Substitutions in a minibinder against an archaeal MoaD/ThiS family protein

The chemical problem at this site on the target, an archaeal MoaD/ThiS family protein, is how to cover hydrophobic side chains on a beta sheet while accommodating the glycine-containing loops around them. Burying leucine, valine and phenylalanine is generally favorable, but any polar loop group that loses its water needs a new hydrogen-bonding partner.

The target sequence was: MKIKVKILSGGVKEQNLDVTSESTYEEVLESLHINPEIVLVFRGGNPVPLDEKVTPDNVEILRVVTGG

The starting minibinder, 89 residues long, was: MAIMKRKLKNLIRKVIKFLDDEGLRDDLEFVLKNVDELNENEVLKVFKWATLILEKFFSEEEIISGGPVPDIIVDSKGNEYPFWVVKGQ

Computed backbone of the complex, before any changes:
């Protein structure tokens, strides 16, 4: 399935990803080379647990670390 | 928790007032409208983030002395933290 990911890191970057229905949000972050410790993941404005399986909804990944 | 979320909203609003960076302001506005959905750990993570942004505009001494931001936060166990201690981990 395909999901649209918005990466909020001082500007919006949108990316479409092909994922399986067995993929978790943590695995999505790994595929994007994003450290899960420095982000919050939202689905429809609601934070999601990283061990939850991905749904075909748009996702916002908010980077909460300055600098770097 | 309601007190922590209110303090976080106030902090974010103050940080937004000092920003000229449109991208970062948009990020802060996104989290501001969703603060009520955050758990305690997420609230503290956002506090740390917003504090680090604010440090670019104010010295640590100004922040500690109660500048334009709240000077303490309280977790669900009732522990009080100086605002800057949370950012230091």
């Amino acid at each position: 399935m395909k999901i649209k990911v918005k990466i909020l890191s001082g500007g919006v970057k949108e990316q479409n990803l092909d994922v399986t229905s067995e993929s978790t949000y943590e695995e999505v972050l790994e595929s994007l080379h994003i450290n899960p410790e420095i982000v919050l993941v939202f689905r429809g404005g609601n934070p999601v647990p990283l061990d939850e399986k991905v749904t075909p909804d748009n996702v916002e990944i908010l980077r909460v670390v300055t600098g770097g | 928790m309601a007190i922590m979320k209110r303090k976080l909203k106030n902090l974010i609003r103050k940080v937004i007032k000092f920003l000229d960076d449109e991208g970062l302001r948009d990020d802060l506005e996104f989290v501001l409208k969703n603060v009520d959905e955050l758990n305690e750990n997420e609230v503290l993570k956002v506090f740390k983030w917003a504090t680090l942004i604010l440090e670019k505009f104010f010295s640590e001494e100004e922040i500690i002395s109660g500048g334009p931001v709240p000077d303490i936060i309280v977790d669900s166990k009732g522990n009080e933290y100086p605002f800057w201690v949370v950012k230091g981990q």

All structures and binding changes here were computed, not measured. The starting binder faced the target with helices 2 and 3 and the loop between them. Each trial was made from, and compared with, the best design so far, which I call the parent. Substitutions always refer to the binder.

Trial 1 set D27→I + N34→Q + W49→N against the starting design, and its predicted binding was far inferior. In the parent, D27 on helix 2 lay against target L8 and L62 and hydrogen-bonded to the target backbone at G10. Binder N34 touched target G45, and W49 on helix 3 covered target L62, V64 and V65. The variant could not be placed reliably. Losing a broad ring over hydrophobic residues was a plausible cost, though inseparable from the other changes.

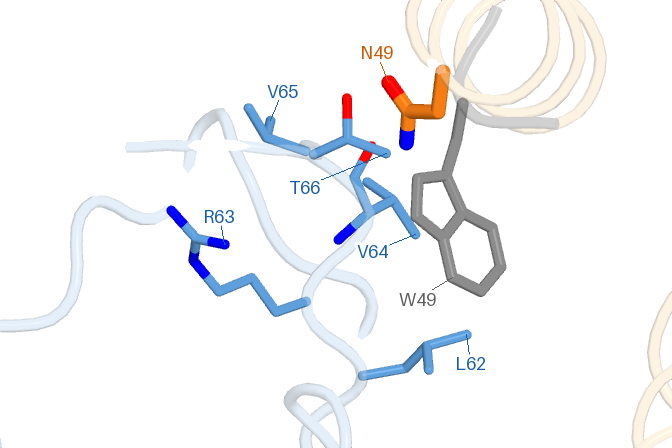
W49→N laid onto the parent's pose near target L62, V64 and V65, with the old side chain gray, the new one orange and target residues blue. Only one of the repeated predictions is pictured each time, with dashes for its possible hydrogen bonds; the text follows the consensus of the predictions, so the two can differ.

In trial 2, the N34→K + K56→D variant was predicted to bind better. K34 on helix 2 kept the contact with target G45, added a hydrogen bond to its backbone and reached target F42. Lysine may have suited this spot because its methylenes can lie against a ring while its amine reaches a carbonyl. Position 56 on helix 3 had no consistent contact before or after, although its charge reversal could have mattered. Binder L38 also picked up target L40, and binder K45 gained contacts at target P36 and E37. This variant became the parent.

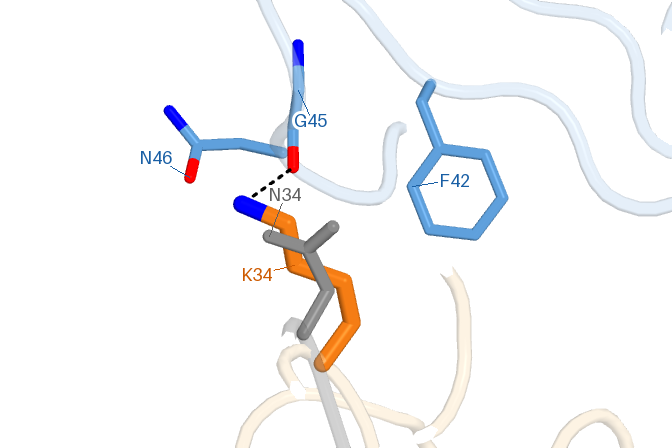
N34→K beside target F42, G45 and N46.

In trial 3, D27→N + E42→I + K45→V probably impaired binding severely, according to the model. On the parent's helix 3, E42 rested on target L40, while K45 hydrogen-bonded to the target backbone at P36 and V39. A valine side chain cannot make such bonds, and asparagine kept the shape of binder D27 without its charge. No dependable complex emerged to show which loss mattered.

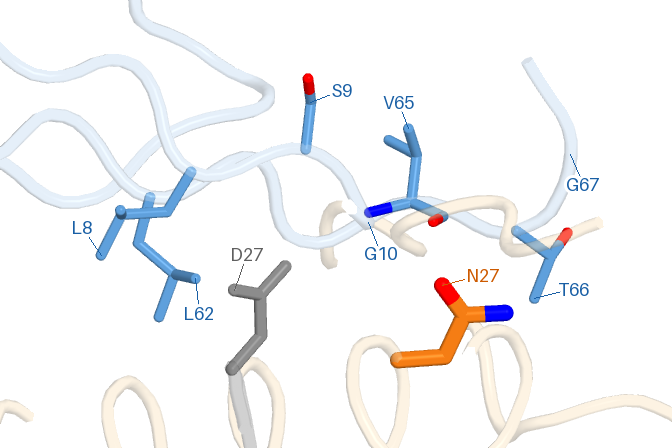
D27→N superimposed on the parent's pose, near target L8, G10 and L62.

The expected effect of V46→M + L52→Y, in trial 4, was weaker binding. Both positions were on helix 3. M46 touched target L40 as valine had, and Y52 extended the old contact with target T66 to G67. Meanwhile, binder L38 lost target L40. The larger side chains may have disturbed the neighboring fit, but the contacts gave no clear explanation.

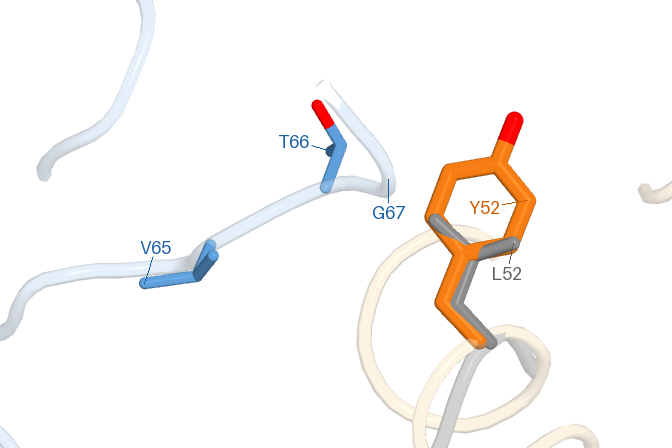
L52→Y beside target V65, T66 and G67.

Trial 5 compared D21→F + D27→H with the parent, and its computed binding was much poorer. Binder D21, in a loop, had only grazed target G10, whereas D27 had bonded to that glycine's backbone and touched target L8 and L62. Replacing small acids with rings changed both charge and bulk beside this target loop, but the resulting arrangement was too uncertain to interpret.

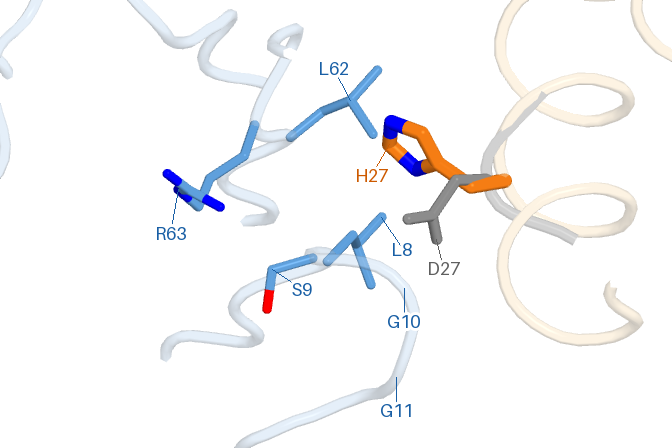
D27→H laid onto the parent's pose, with target L8, S9, G10, G11 and L62.

For E37→K + L52→D + P68→F, in trial 6, the modelled interface bound far better. On helix 2, K37 kept the glutamate's contact with target P47 and added a hydrogen bond to target N46. D52 only brushed target T66, where leucine had packed, and the inherited D56 now lay against that threonine and hydrogen-bonded to it. Position 68, on a binder strand, had no lasting target contact as either residue. The new polar contacts plausibly outweighed binder K45's lost bonds to target P36 and V39, though no substitution could be credited alone. All three were carried into the new parent.

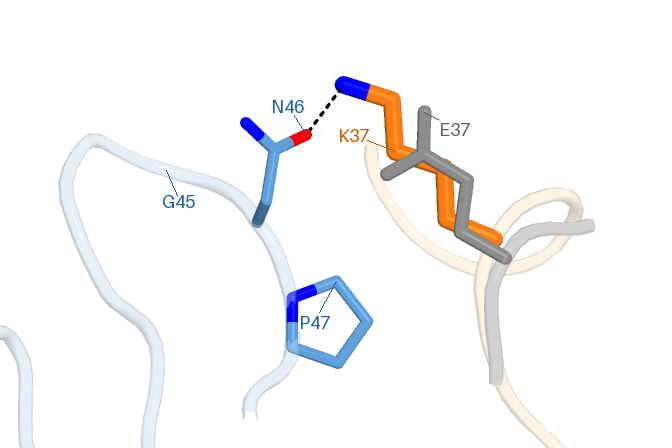
Binder E37→K beside target G45, N46 and P47.

In trial 7, D27→N + D52→I + D56→L was predicted to impair binding greatly. N27 still touched target L62 but lost target L8 and the backbone bond at G10. Neither I52 nor L56 kept a regular contact, so the hydrogen bond to target T66 disappeared too. Binder K45 regained its earlier backbone bonds, which apparently did not compensate.

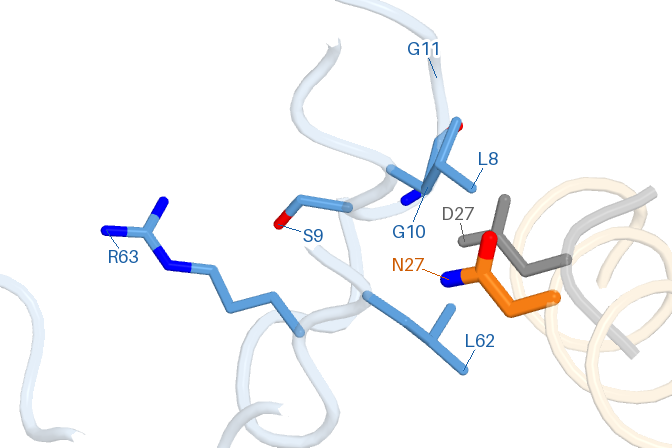
D27→N beside target L8, G10 and L62.

The computed effect of L38→M + E42→R + D56→Q, in trial 8, was much weaker binding. In the connecting loop, L38 had sat against target F42 and P47, which methionine only skimmed. R42 retained target L40, added P47 and bonded to the target backbone at V48, while Q56 lost the hydrogen bond to target T66. Looser contact at binder positions 38 and 56 may have cost more than arginine supplied.

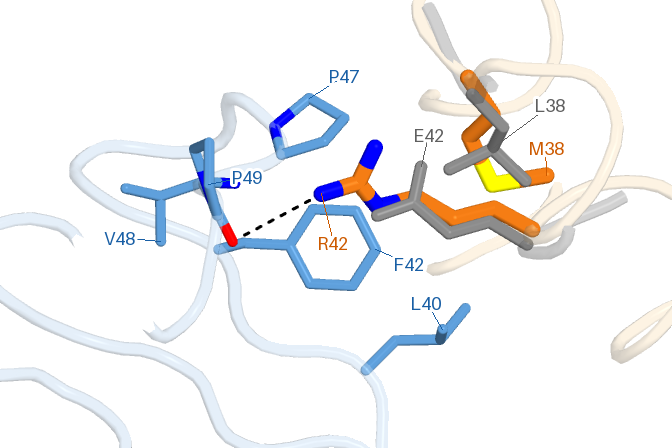
E42→R and L38→M with target L40, F42, P47 and V48.

Trial 9 set D27→H + K34→I + W49→N against the parent, and its predicted binding fell far short. H27 kept the aspartate's contacts and added target S9 and G11. I34 stayed on target F42 and G45 but could not donate lysine's hydrogen bond, and N49 made only glancing contact where tryptophan had covered target L62, V64 and V65. Binder D56 also lost target T66. Extra contact at one loop seemed unable to offset these losses.

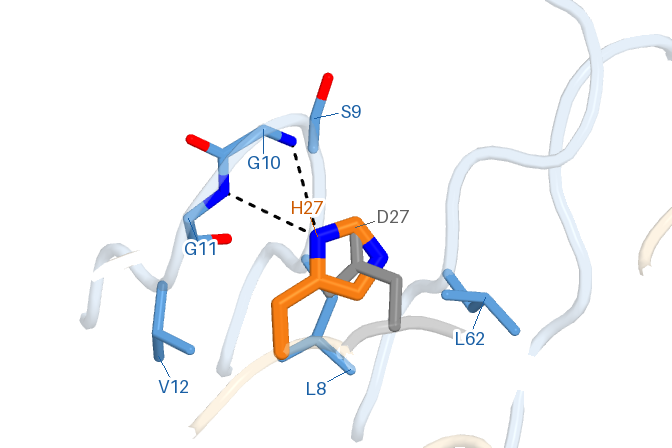
D27→H among target L8, S9, G10, G11 and L62.

In trial 10, the V46→I + I53→M variant was predicted to bind about the same as the parent. I46 settled against target L40 and V64, which valine had scarcely reached in this parent, and M53 touched target T66 as isoleucine had. Binder D56 lost its packing against that threonine but kept the hydrogen bond. These helix 3 positions appeared to tolerate modest hydrophobic exchanges, and the parent was retained.

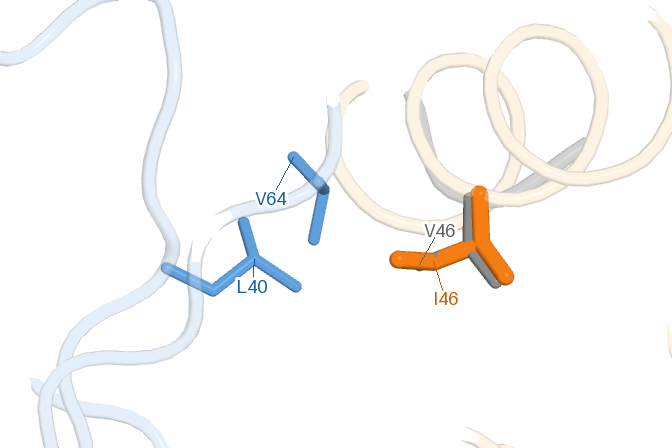
V46→I beside target L40 and V64.

In trial 11, K34→W + E42→D + D56→L probably hurt binding badly, going by the prediction. W34 spread from target F42 and G45 onto N46 and P47 but lacked lysine's backbone bond. D42 still touched target L40, and L56 met target T66 without a hydrogen bond. Farther away, binder D27 and F30 lost target L8, and D27 lost its bond to target G10, suggesting that helix 2 had shifted.

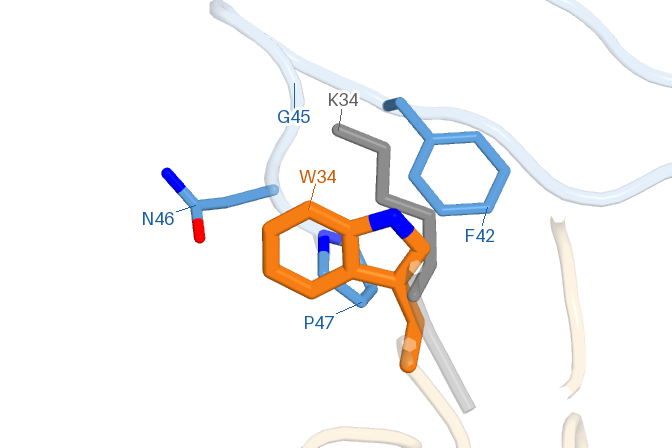
K34→W beside target F42, G45, N46 and P47.

The predicted effect of D27→A + E42→I + D52→L, in trial 12, was far weaker binding. Each exchanged an acid for a nonpolar side chain. Alanine removed the group that had bonded to target G10, while the other changes fell beside target L40 and T66. With no trustworthy placement for the variant, its contacts could not settle the cause.

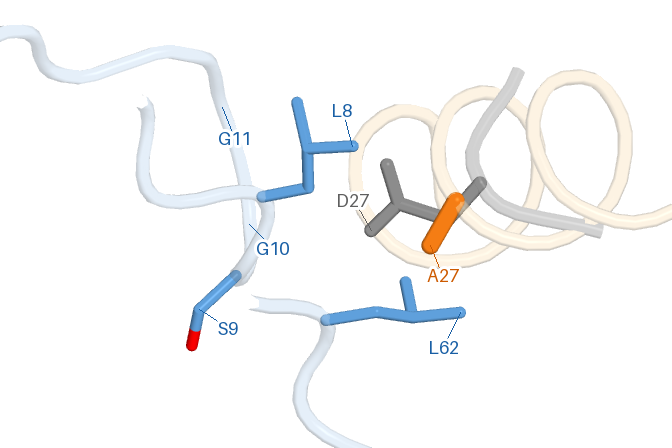
D27→A near target L8, G10 and L62.

Trial 13 compared D27→S + K37→G + I53→L with the parent, and its modelled binding was greatly inferior. S27 preserved the bond to target G10 but no longer lay against target L8 and L62. G37 lost the bond to target N46 and hardly reached P47, while L53 maintained contact with target T66. The shortened side chains were the likelier culprits, and glycine may also have destabilized helix 2.

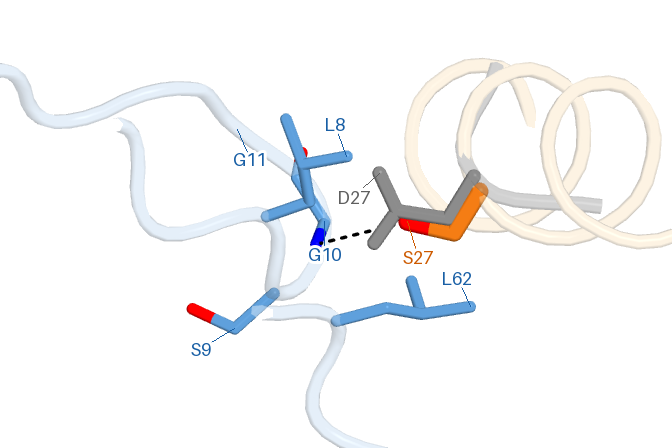
D27→S with target L8, S9, G10 and L62.

For K37→E + W49→Q, in trial 14, the interface was predicted to bind far worse. The parent's K37 had bonded to target N46, and W49 had covered target L62, V64 and V65. The variant had no well-defined binding mode. Earlier parents had docked with glutamate at binder position 37, which pointed toward the missing tryptophan without proving it responsible.

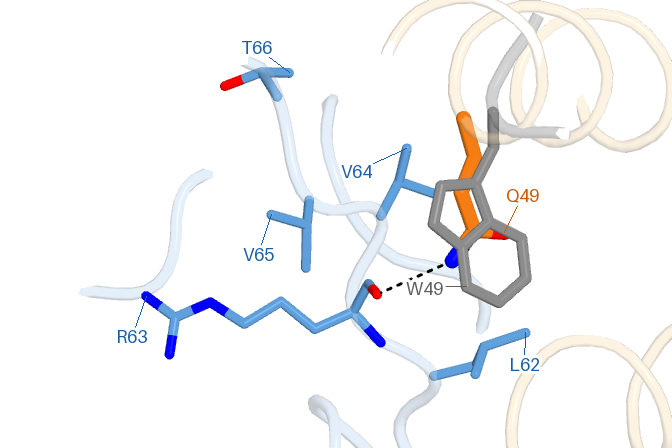
W49→Q near target L62, V64 and V65.

In trial 15, F30→Y + V31→E + K34→T was expected to impair binding severely. Along the parent's helix 2, F30 had touched target L8, F42 and E60, V31 had met target L62, and K34 had bonded to target G45. The variant's position remained uncertain. A carboxylate beside leucine, an added hydroxyl near hydrophobic residues and the shorter reach of threonine were all possible penalties.

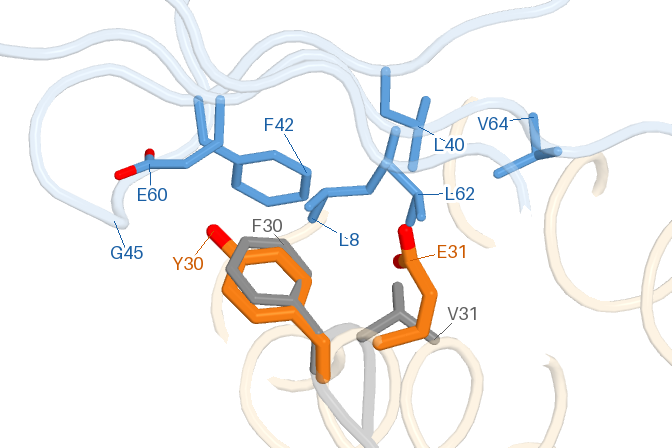
F30→Y and V31→E overlaid on the parent's pose, with target L8, F42, E60 and L62.

The modelled effect of D27→H + V31→W, in trial 16, was much weaker binding. Both original residues had touched target L62 from successive turns of helix 2. Larger rings there may have crowded that leucine, although no reliable complex was available to confirm it.

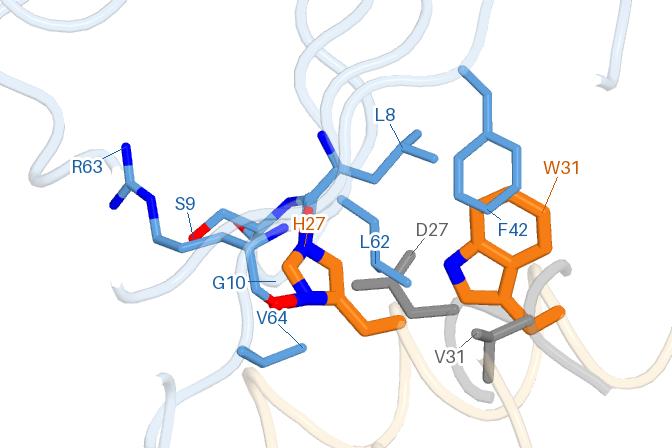
D27→H and V31→W near target L8, G10, F42 and L62.

The best design overall came from trial 6 and was predicted to bind far better than the start, with a confidently modelled interface. It carried N34→K + E37→K + L52→D + K56→D + P68→F.

Its sequence was: MAIMKRKLKNLIRKVIKFLDDEGLRDDLEFVLKKVDKLNENEVLKVFKWATDILEDFFSEEEIISGGFVPDIIVDSKGNEYPFWVVKGQ

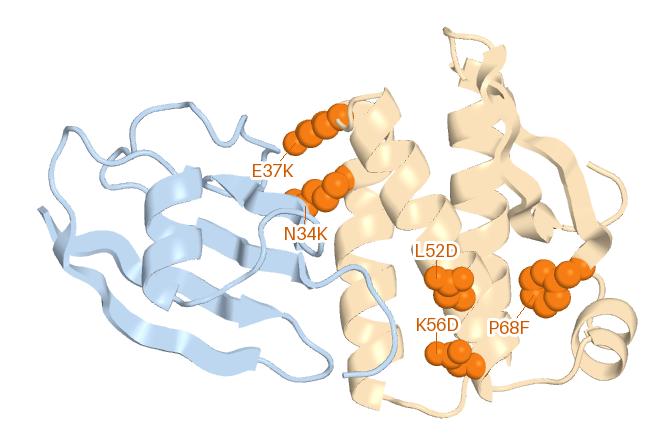
The whole final complex, with the target pale blue, the binder pale orange and side chains that differ from the start as orange spheres.

The predictions favored a hydrophobic center on the binder: F30 against target L8 and F42, a compact V31 against target L62, L38 against target F42 and P47, and the broad ring of W49 across target L62, V64 and V65. Binder E42 rested on target L40 and I53 on target T66, with some room for similar hydrophobic residues at binder positions 46 and 53.

Around that center, they favored side chains able to both pack and hydrogen-bond at the target's loops: D27 at target G10, K34 at target G45, K37 at target N46 and D56 at target T66. Since substitutions always came in groups, these individual preferences remained inferences. Every variant that replaced binder D27 was predicted to be far worse, even when the backbone bond survived. The predictions also argued against smaller polar residues in place of W49, charge or bulk at binder position 31, and trading the hydrogen bonds at the rim for hydrophobic contact alone.